Interviewer: The target is D,D-heptose 1,7-bisphosphate phosphatase from Bacteroidota.

Target sequence: MHSTYDKSWTLFLDRDGVINVKRENDYVKNWEEFHFIPGVLQALPKLSAIFGKIILVTNQQGIGKGVYSEKNLELIHEKMITNVTEAGGRIDKIYYCPALAKENPVCRKPNTGMAYQAKVDFPQIDFHKSVMVGDSVSDMQFGEKLGMDLVFVAQNPFSLPSDLKVCITVESLVDWVDSL

Starting minibinder sequence: MRKKTKKEILEELIRKMEKTLRDFIEDISLVKANGNSEGNKEAMEEVITENFIKDIANAIRKALAQ

Predicted structure:
Amino acid sequence: MHSTYDKSWTLFLDRDGVINVKRENDYVKNWEEFHFIPGVLQALPKLSAIFGKIILVTNQQGIGKGVYSEKNLELIHEKMITNVTEAGGRIDKIYYCPALAKENPVCRKPNTGMAYQAKVDFPQIDFHKSVMVGDSVSDMQFGEKLGMDLVFVAQNPFSLPSDLKVCITVESLVDWVDSL
Amino acid sequence: MRKKTKKEILEELIRKMEKTLRDFIEDISLVKANGNSEGNKEAMEEVITENFIKDIANAIRKALAQ
């Protein structure tokens, strides 16, 4: 609904398929498998100039499955943040959920635990002045539960339930940033 | 195009409040079940409660503005 954002707004970003190239039927397990989507490093400085907080929220059940460790993920994120910072961008905090989907953990999107933890850490966050950018139904449900503006990254807009209204559907984070 | 009746506005408010309460109960239940440290659980519950109060107030204000 809101077409103009400012520093009072918080940006929530999914990682896979928004920041980095998604691995089909697999996980990004190490830095060598992590590839920024073209243009994202240049888009993040523009978003940093607009939003007061930029929060990354990512489901990472590969850790619960034993495919990679929290240490592996933390190293990936450390290198990701270095590249983002060197490009002039900012990510204020990264939240991840390492548990298995079948456990229905409070942290796993569409459950809202990572957002509430972010609000504990940054009390100024107002979910009604927040945007969720993601490429999955669970991302959109996560944001919808909290009353966020929803930006859906998808090539097929009909992949969402018909009763789930998003503010905009775009092919990439870059395309959304160019529309701002 | 048709302006909603007072009854329709109140019925919509009731449904919204019911959903908001169910979401609150679910969020609290998940925090209690998911085994964080006791201090973090308390902080999470406070934030969830504050958001619930805000959502109820916003729903009422929106209904009054109609």

Designer: Every structure and outcome here is a computed prediction, not a laboratory measurement.

Interviewer: The first step is p.Asp27Val, in the binder's first helix. Is that a gain or a loss for binding?

Designer: A large predicted loss. Asp27 only grazes the target's Thr112 and Tyr116, yet with valine the binder cannot be placed reliably. Such light contact does not explain the result, though the site may need a polar group. Asp27 stays.

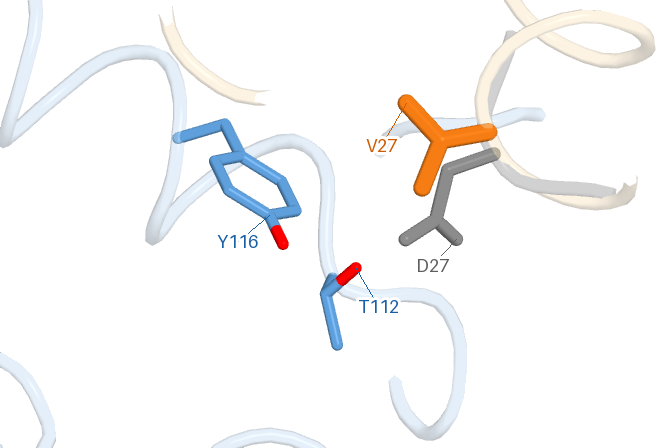
The p.Asp27Val variant laid onto the earlier pose, with the old side chain gray, the new one orange, and target Thr112 and Tyr116 blue. Dashes in these pictures mark polar contacts in a single prediction; a bond that most other predictions lack is treated as absent in the text.

Interviewer: Estimate whether p.Leu30His, further along that helix, improves, impairs or maintains binding.

Designer: It is predicted to impair binding severely. Leu30 rests against Val106 in a target loop, and the histidine variant has no convincing bound arrangement. A polar ring is probably a poor partner for that hydrophobic side chain, so leucine is kept.

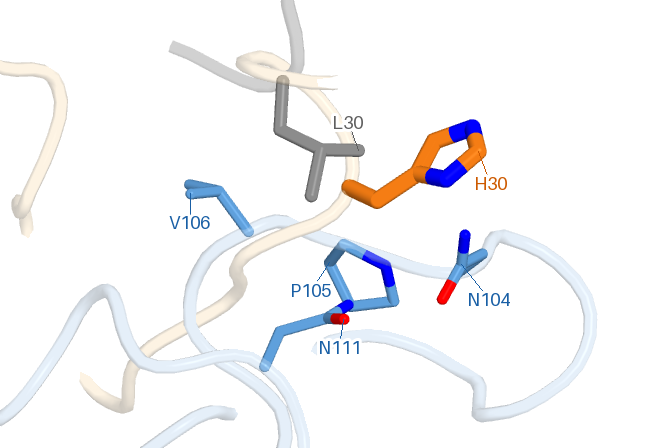
The p.Leu30His variant overlaid on the earlier pose, near target Asn104, Pro105, Val106 and Asn111.

Interviewer: How does p.Asp55Ser, in the second helix, alter the way the binder recognises the target?

Designer: Predicted recognition improves. Serine keeps aspartate's hydrogen bond to target His128, without the charge. Elsewhere, binder Asp27 now packs against and hydrogen-bonds to target Tyr116, and binder Glu50 gains a salt bridge to target Lys119. The smaller residue may let the helices settle differently. This becomes the best design so far.

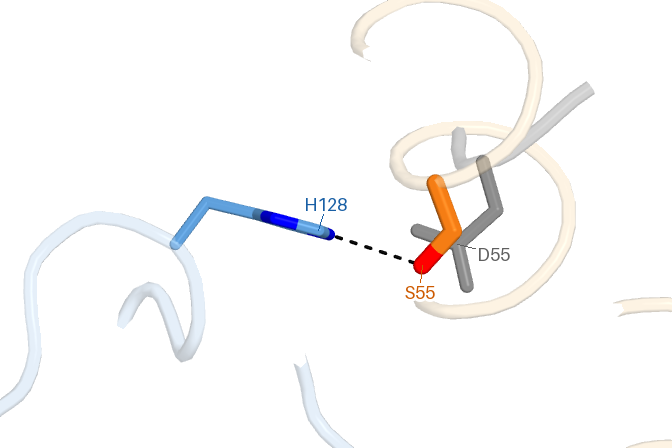
The p.Asp55Ser substitution beside target His128.

Interviewer: If p.Val47Ala were added in the second helix, would it beat that design?

Designer: Most likely yes, by a wide predicted margin. Valine touches Tyr116, Lys119 and Val120 on a target helix, while alanine keeps Tyr116 and Lys119. Binder Asn51 gains a hydrogen bond to target His128, and binder Lys16 a salt bridge to target Glu144, suggesting that less bulk allows a better fit.

In exchange, binder Asp27 leaves target Tyr116, binder Met44 leaves target Gln117, and binder Asp23 approaches the like-charged Glu144. Ala47 is carried forward with Ser55.

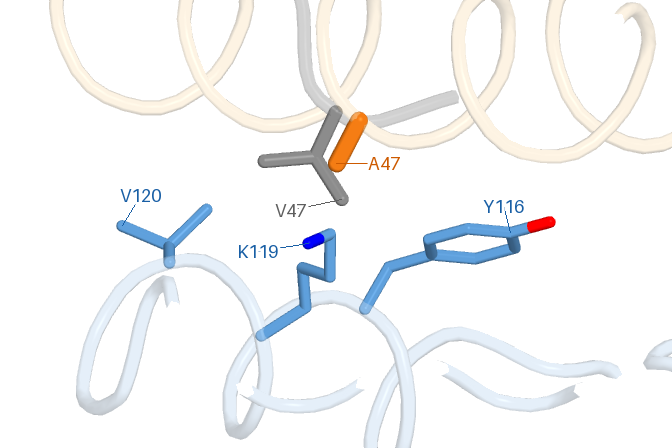
The p.Val47Ala substitution with target Tyr116, Lys119 and Val120.

Interviewer: Is p.Asp23Tyr, in the first helix, a gain or a loss in your view?

Designer: Seemingly neither; the prediction is a wash. Tyrosine keeps the contact with target Lys145 and replaces the repulsion near target Glu144 with packing and a hydrogen bond. However, binder Lys16 loses its salt bridge to Glu144, which may offset the benefit. Asp23 remains.

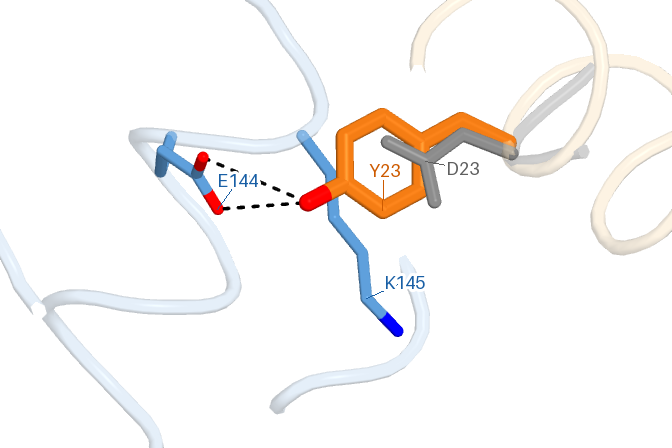
The p.Asp23Tyr substitution next to target Glu144 and Lys145.

Interviewer: Does p.Asn58Arg, in the second helix, improve, impair or maintain binding?

Designer: It likely maintains predicted binding. Asparagine hydrogen-bonds to target His128, whereas the longer arginine lies against it. Binder Lys54 also comes near the like-charged target Lys119, and the binder's Lys16 bridge is lost, apparently at little net cost. The substitution is not kept.

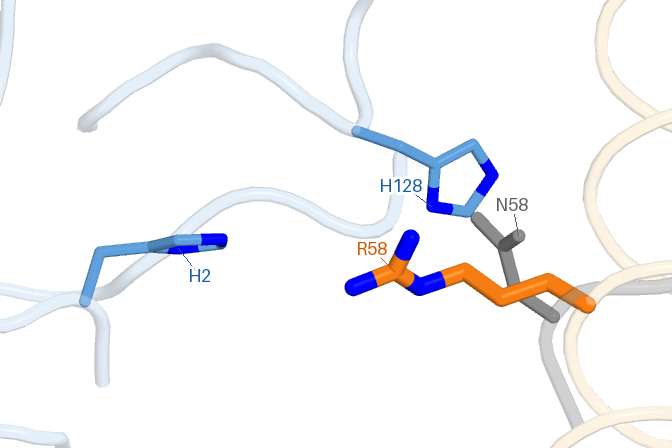
The p.Asn58Arg substitution with target His2 and His128.

Interviewer: How does p.Asp27Leu affect recognition?

Designer: Modelled recognition worsens sharply. In the best design so far, Asp27 hydrogen-bonds to target Thr112. Leucine's side chain cannot do that, and no dependable complex emerges. Taken with valine, this suggests that hydrophobic bulk cannot replace the carboxylate, so aspartate stays.

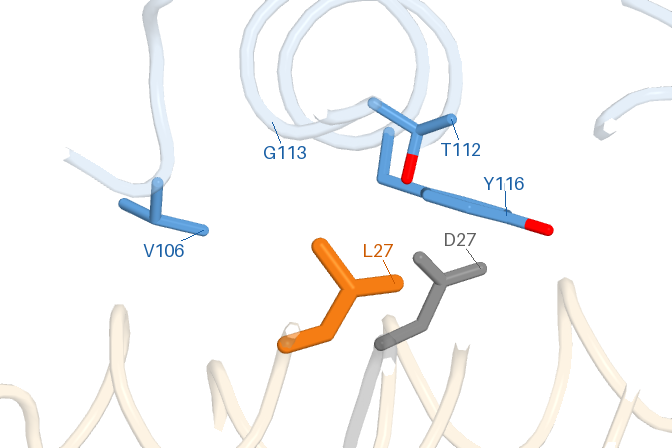
The p.Asp27Leu variant laid onto the earlier pose, with target Val106, Thr112, Gly113 and Tyr116.

Interviewer: Assuming p.Asp23Leu were built, would it beat the best design so far?

Designer: Probably not; it is expected to fall short, and is set aside. Leucine still touches target Lys145 and removes the negative charge near target Glu144, but unlike tyrosine it makes no bond to that glutamate. That may leave nothing to compensate as binder Lys16 loses its bridge and binder Lys54 nears target Lys119.

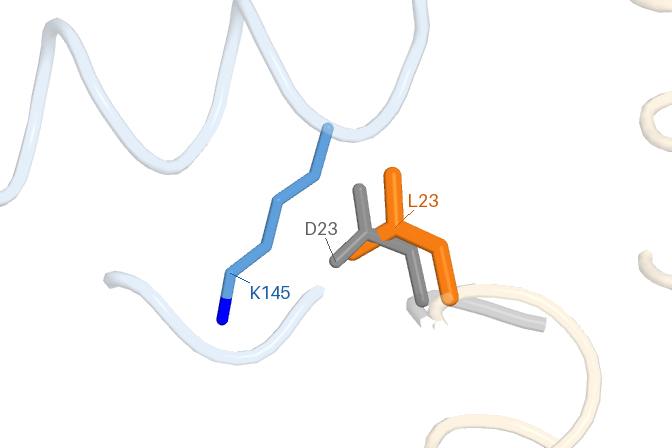
The p.Asp23Leu substitution beside target Lys145.

Interviewer: Would you call p.Asn51Glu, in the second helix, a gain or a loss?

Designer: A heavy loss, as predicted binding goes. Asn51 packs against target Tyr116 and Phe127 and hydrogen-bonds to the target's Tyr116, His128 and Leu146 backbone. Glutamate retains the packing but bonds only to His128. An amide can both donate and accept hydrogen bonds, while a carboxylate only accepts, which probably matters here. The binder's Lys16 bridge and the contact between its Ala47 and target Lys119 also disappear. Asn51 is retained.

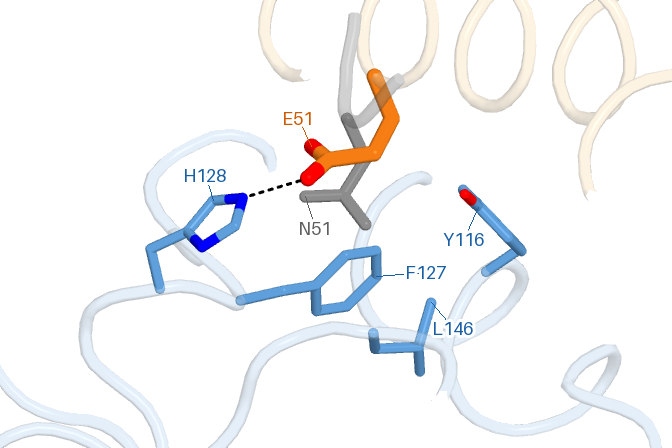
The p.Asn51Glu substitution among target Tyr116, Phe127, His128 and Leu146.

Interviewer: What is your estimate for p.Ala47Ser: improved, impaired or maintained binding?

Designer: Impaired, according to the prediction. Serine touches target Tyr116 and Lys119 as alanine does, while binder Lys16 and Asp23 no longer engage target Glu144. The contacts give no clear cause, but enclosing a hydroxyl without a hydrogen-bond partner may be costly. Alanine stays.

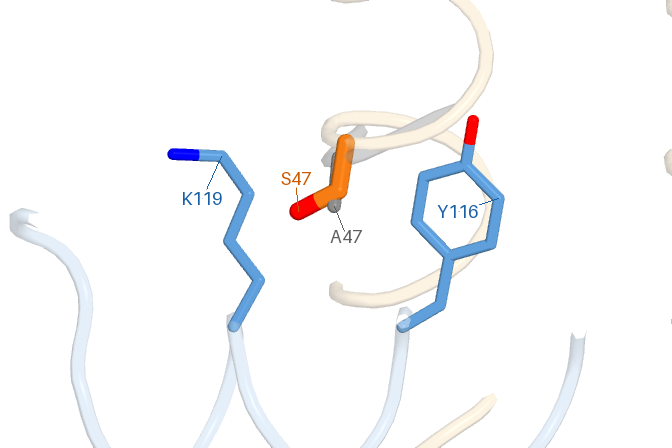
The p.Ala47Ser substitution with target Tyr116 and Lys119.

Interviewer: What does p.Asn34Ser, in the loop between the binder's helices, do to recognition?

Designer: Computed recognition improves. Both residues sit against target Val106, so the contacts do not account for the gain. Perhaps the smaller serine suits the shape of the loop. It joins Ala47 and Ser55 in the best design so far.

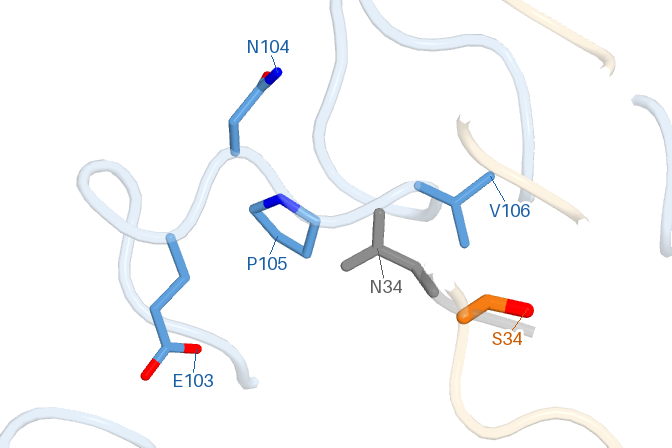
The p.Asn34Ser substitution near target Glu103, Asn104, Pro105 and Val106.

Interviewer: Would a variant with p.Ala43Gly, in the second helix, outdo that design?

Designer: Probably not; they are predicted to be even. Alanine's methyl group meets target Val120, which glycine scarcely reaches. That contact seems to contribute little, but removing it brings no advantage, so Ala43 remains.

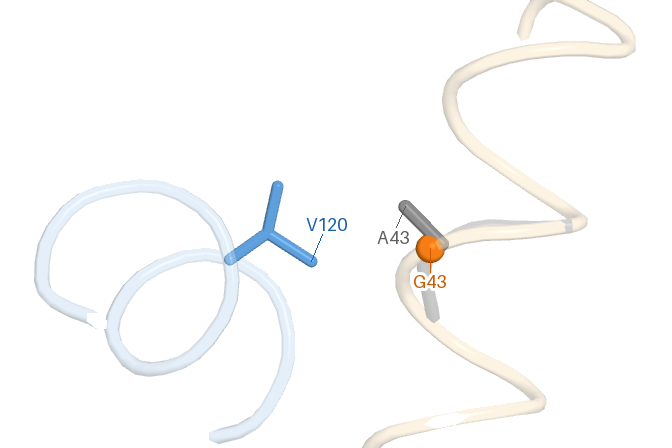
The p.Ala43Gly substitution beside target Val120.

Interviewer: Is p.Glu50Asp, on the same helix, a gain or a loss?

Designer: Seemingly neither, in the prediction. Aspartate is shorter by a methylene group but still forms the salt bridge with target Lys119, whose flexible side chain can presumably accommodate either length. Glu50 is kept.

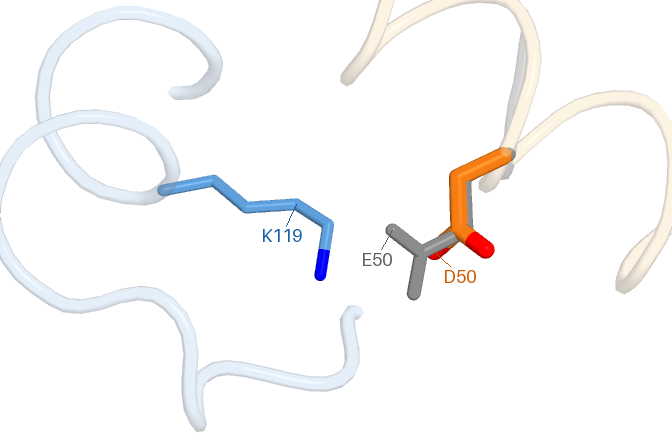
The p.Glu50Asp substitution next to target Lys119.

Interviewer: Estimate whether p.Ala47Trp improves, impairs or maintains binding.

Designer: It is expected to impair binding greatly. Alanine fits against target Tyr116 and Lys119, but with tryptophan there is no trustworthy placement of the binder. Since even valine does much worse than alanine, the large indole probably holds the surfaces apart. Ala47 stays.

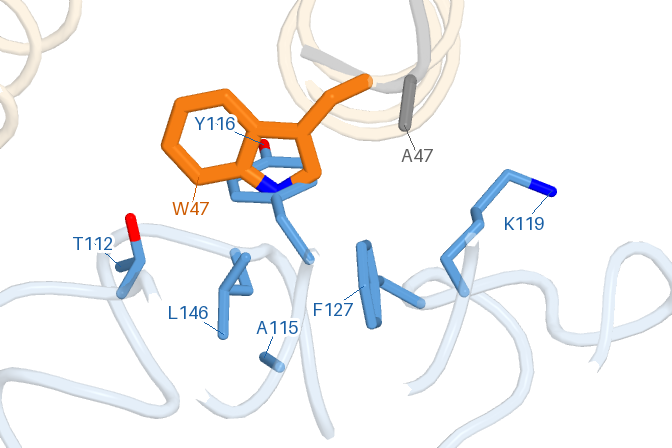
The p.Ala47Trp variant overlaid on the earlier pose, among target Thr112, Ala115, Tyr116, Lys119, Phe127 and Leu146.

Interviewer: How does p.Asn51Val change recognition?

Designer: Predicted recognition becomes far worse. Valine packs against target Tyr116, Lys119 and Phe127 but makes none of asparagine's hydrogen bonds. Binder Glu26 and Glu50 lose their salt bridges to target Lys145 and Lys119, respectively, and binder Ser34 leaves target Val106. Such scattered losses suggest that Asn51 helps position the whole binder. Valine is dropped.

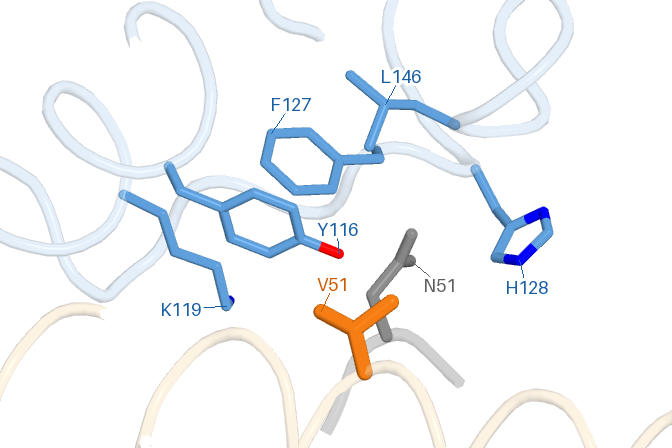
The p.Asn51Val substitution with target Tyr116, Lys119, Phe127, His128 and Leu146.

Interviewer: If p.Asn51Phe were built, would it beat the best design so far?

Designer: Probably not; it is predicted to fall far short. Where asparagine bonds to target Tyr116, His128 and Leu146, phenylalanine leaves the complex too uncertain to assign contacts. Its ring lacks the amide's polar groups and may also be too large. Asn51 remains.

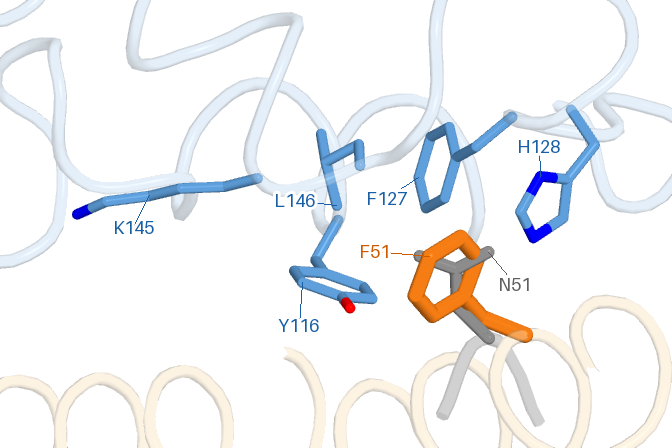
The p.Asn51Phe variant laid onto the earlier pose, near target Tyr116, Phe127, His128, Lys145 and Leu146.

Interviewer: Do you see p.Asn58Lys as a gain or a loss?

Designer: Neither; predicted binding is about the same. Like arginine, lysine trades the hydrogen bond to target His128 for packing against it, so either kind of contact seems to serve. Asn58 is left in place.

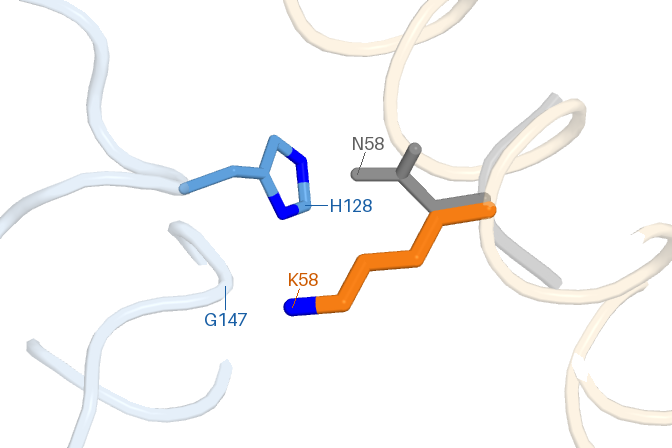
The p.Asn58Lys substitution with target His128 and Gly147.

Interviewer: Which design is best overall?

Designer: The one carrying p.Asn34Ser, p.Val47Ala and p.Asp55Ser. It is predicted to bind far better than the start, and its interface is modelled with confidence.

Its sequence is: MRKKTKKEILEELIRKMEKTLRDFIEDISLVKASGNSEGNKEAMEEAITENFIKSIANAIRKALAQ

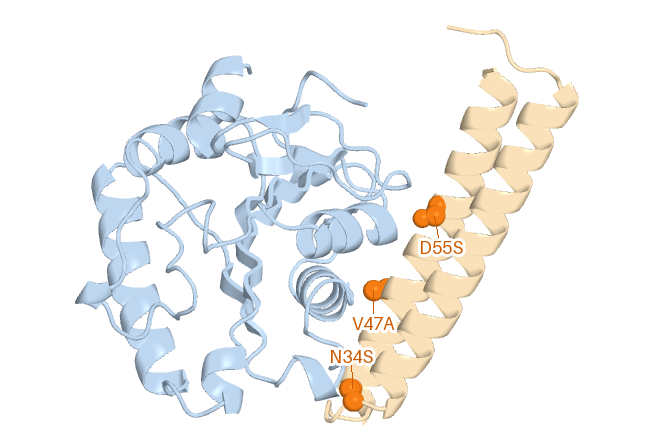
The whole final complex, with the target pale blue, the binder pale orange, and the side chains that differ from the start as orange spheres.

Interviewer: What does this target want from a binder?

Designer: The predictions favor a close fit against the target helix bearing Tyr116, supported by specific polar contacts. Binder position 47 does best with small, nonpolar alanine. Position 51 favors asparagine, which links the target's Tyr116, His128 and Leu146 backbone. On the binder's first helix, Asp27 supplies a polar partner for target Thr112, and Leu30 a hydrophobic surface against target Val106 and Asn111. Serine is preferred to asparagine at binder position 34 and to aspartate at 55.

Complementary charges accompany these contacts: binder Lys19, Glu26, Glu50 and Lys54 pair with target Glu144, Lys145, Lys119 and Asp126, respectively, although no step isolates what each pair is worth. The binder tolerates tyrosine at 23, glycine at 43, aspartate at 50, and arginine or lysine at 58, without predicted gain.

The predictions argue most strongly against bulk at 47, glutamate or hydrophobic residues at 51, aliphatic side chains at 27 and histidine at 30. Serine at 47 and leucine at 23 carry smaller penalties, but are also best avoided.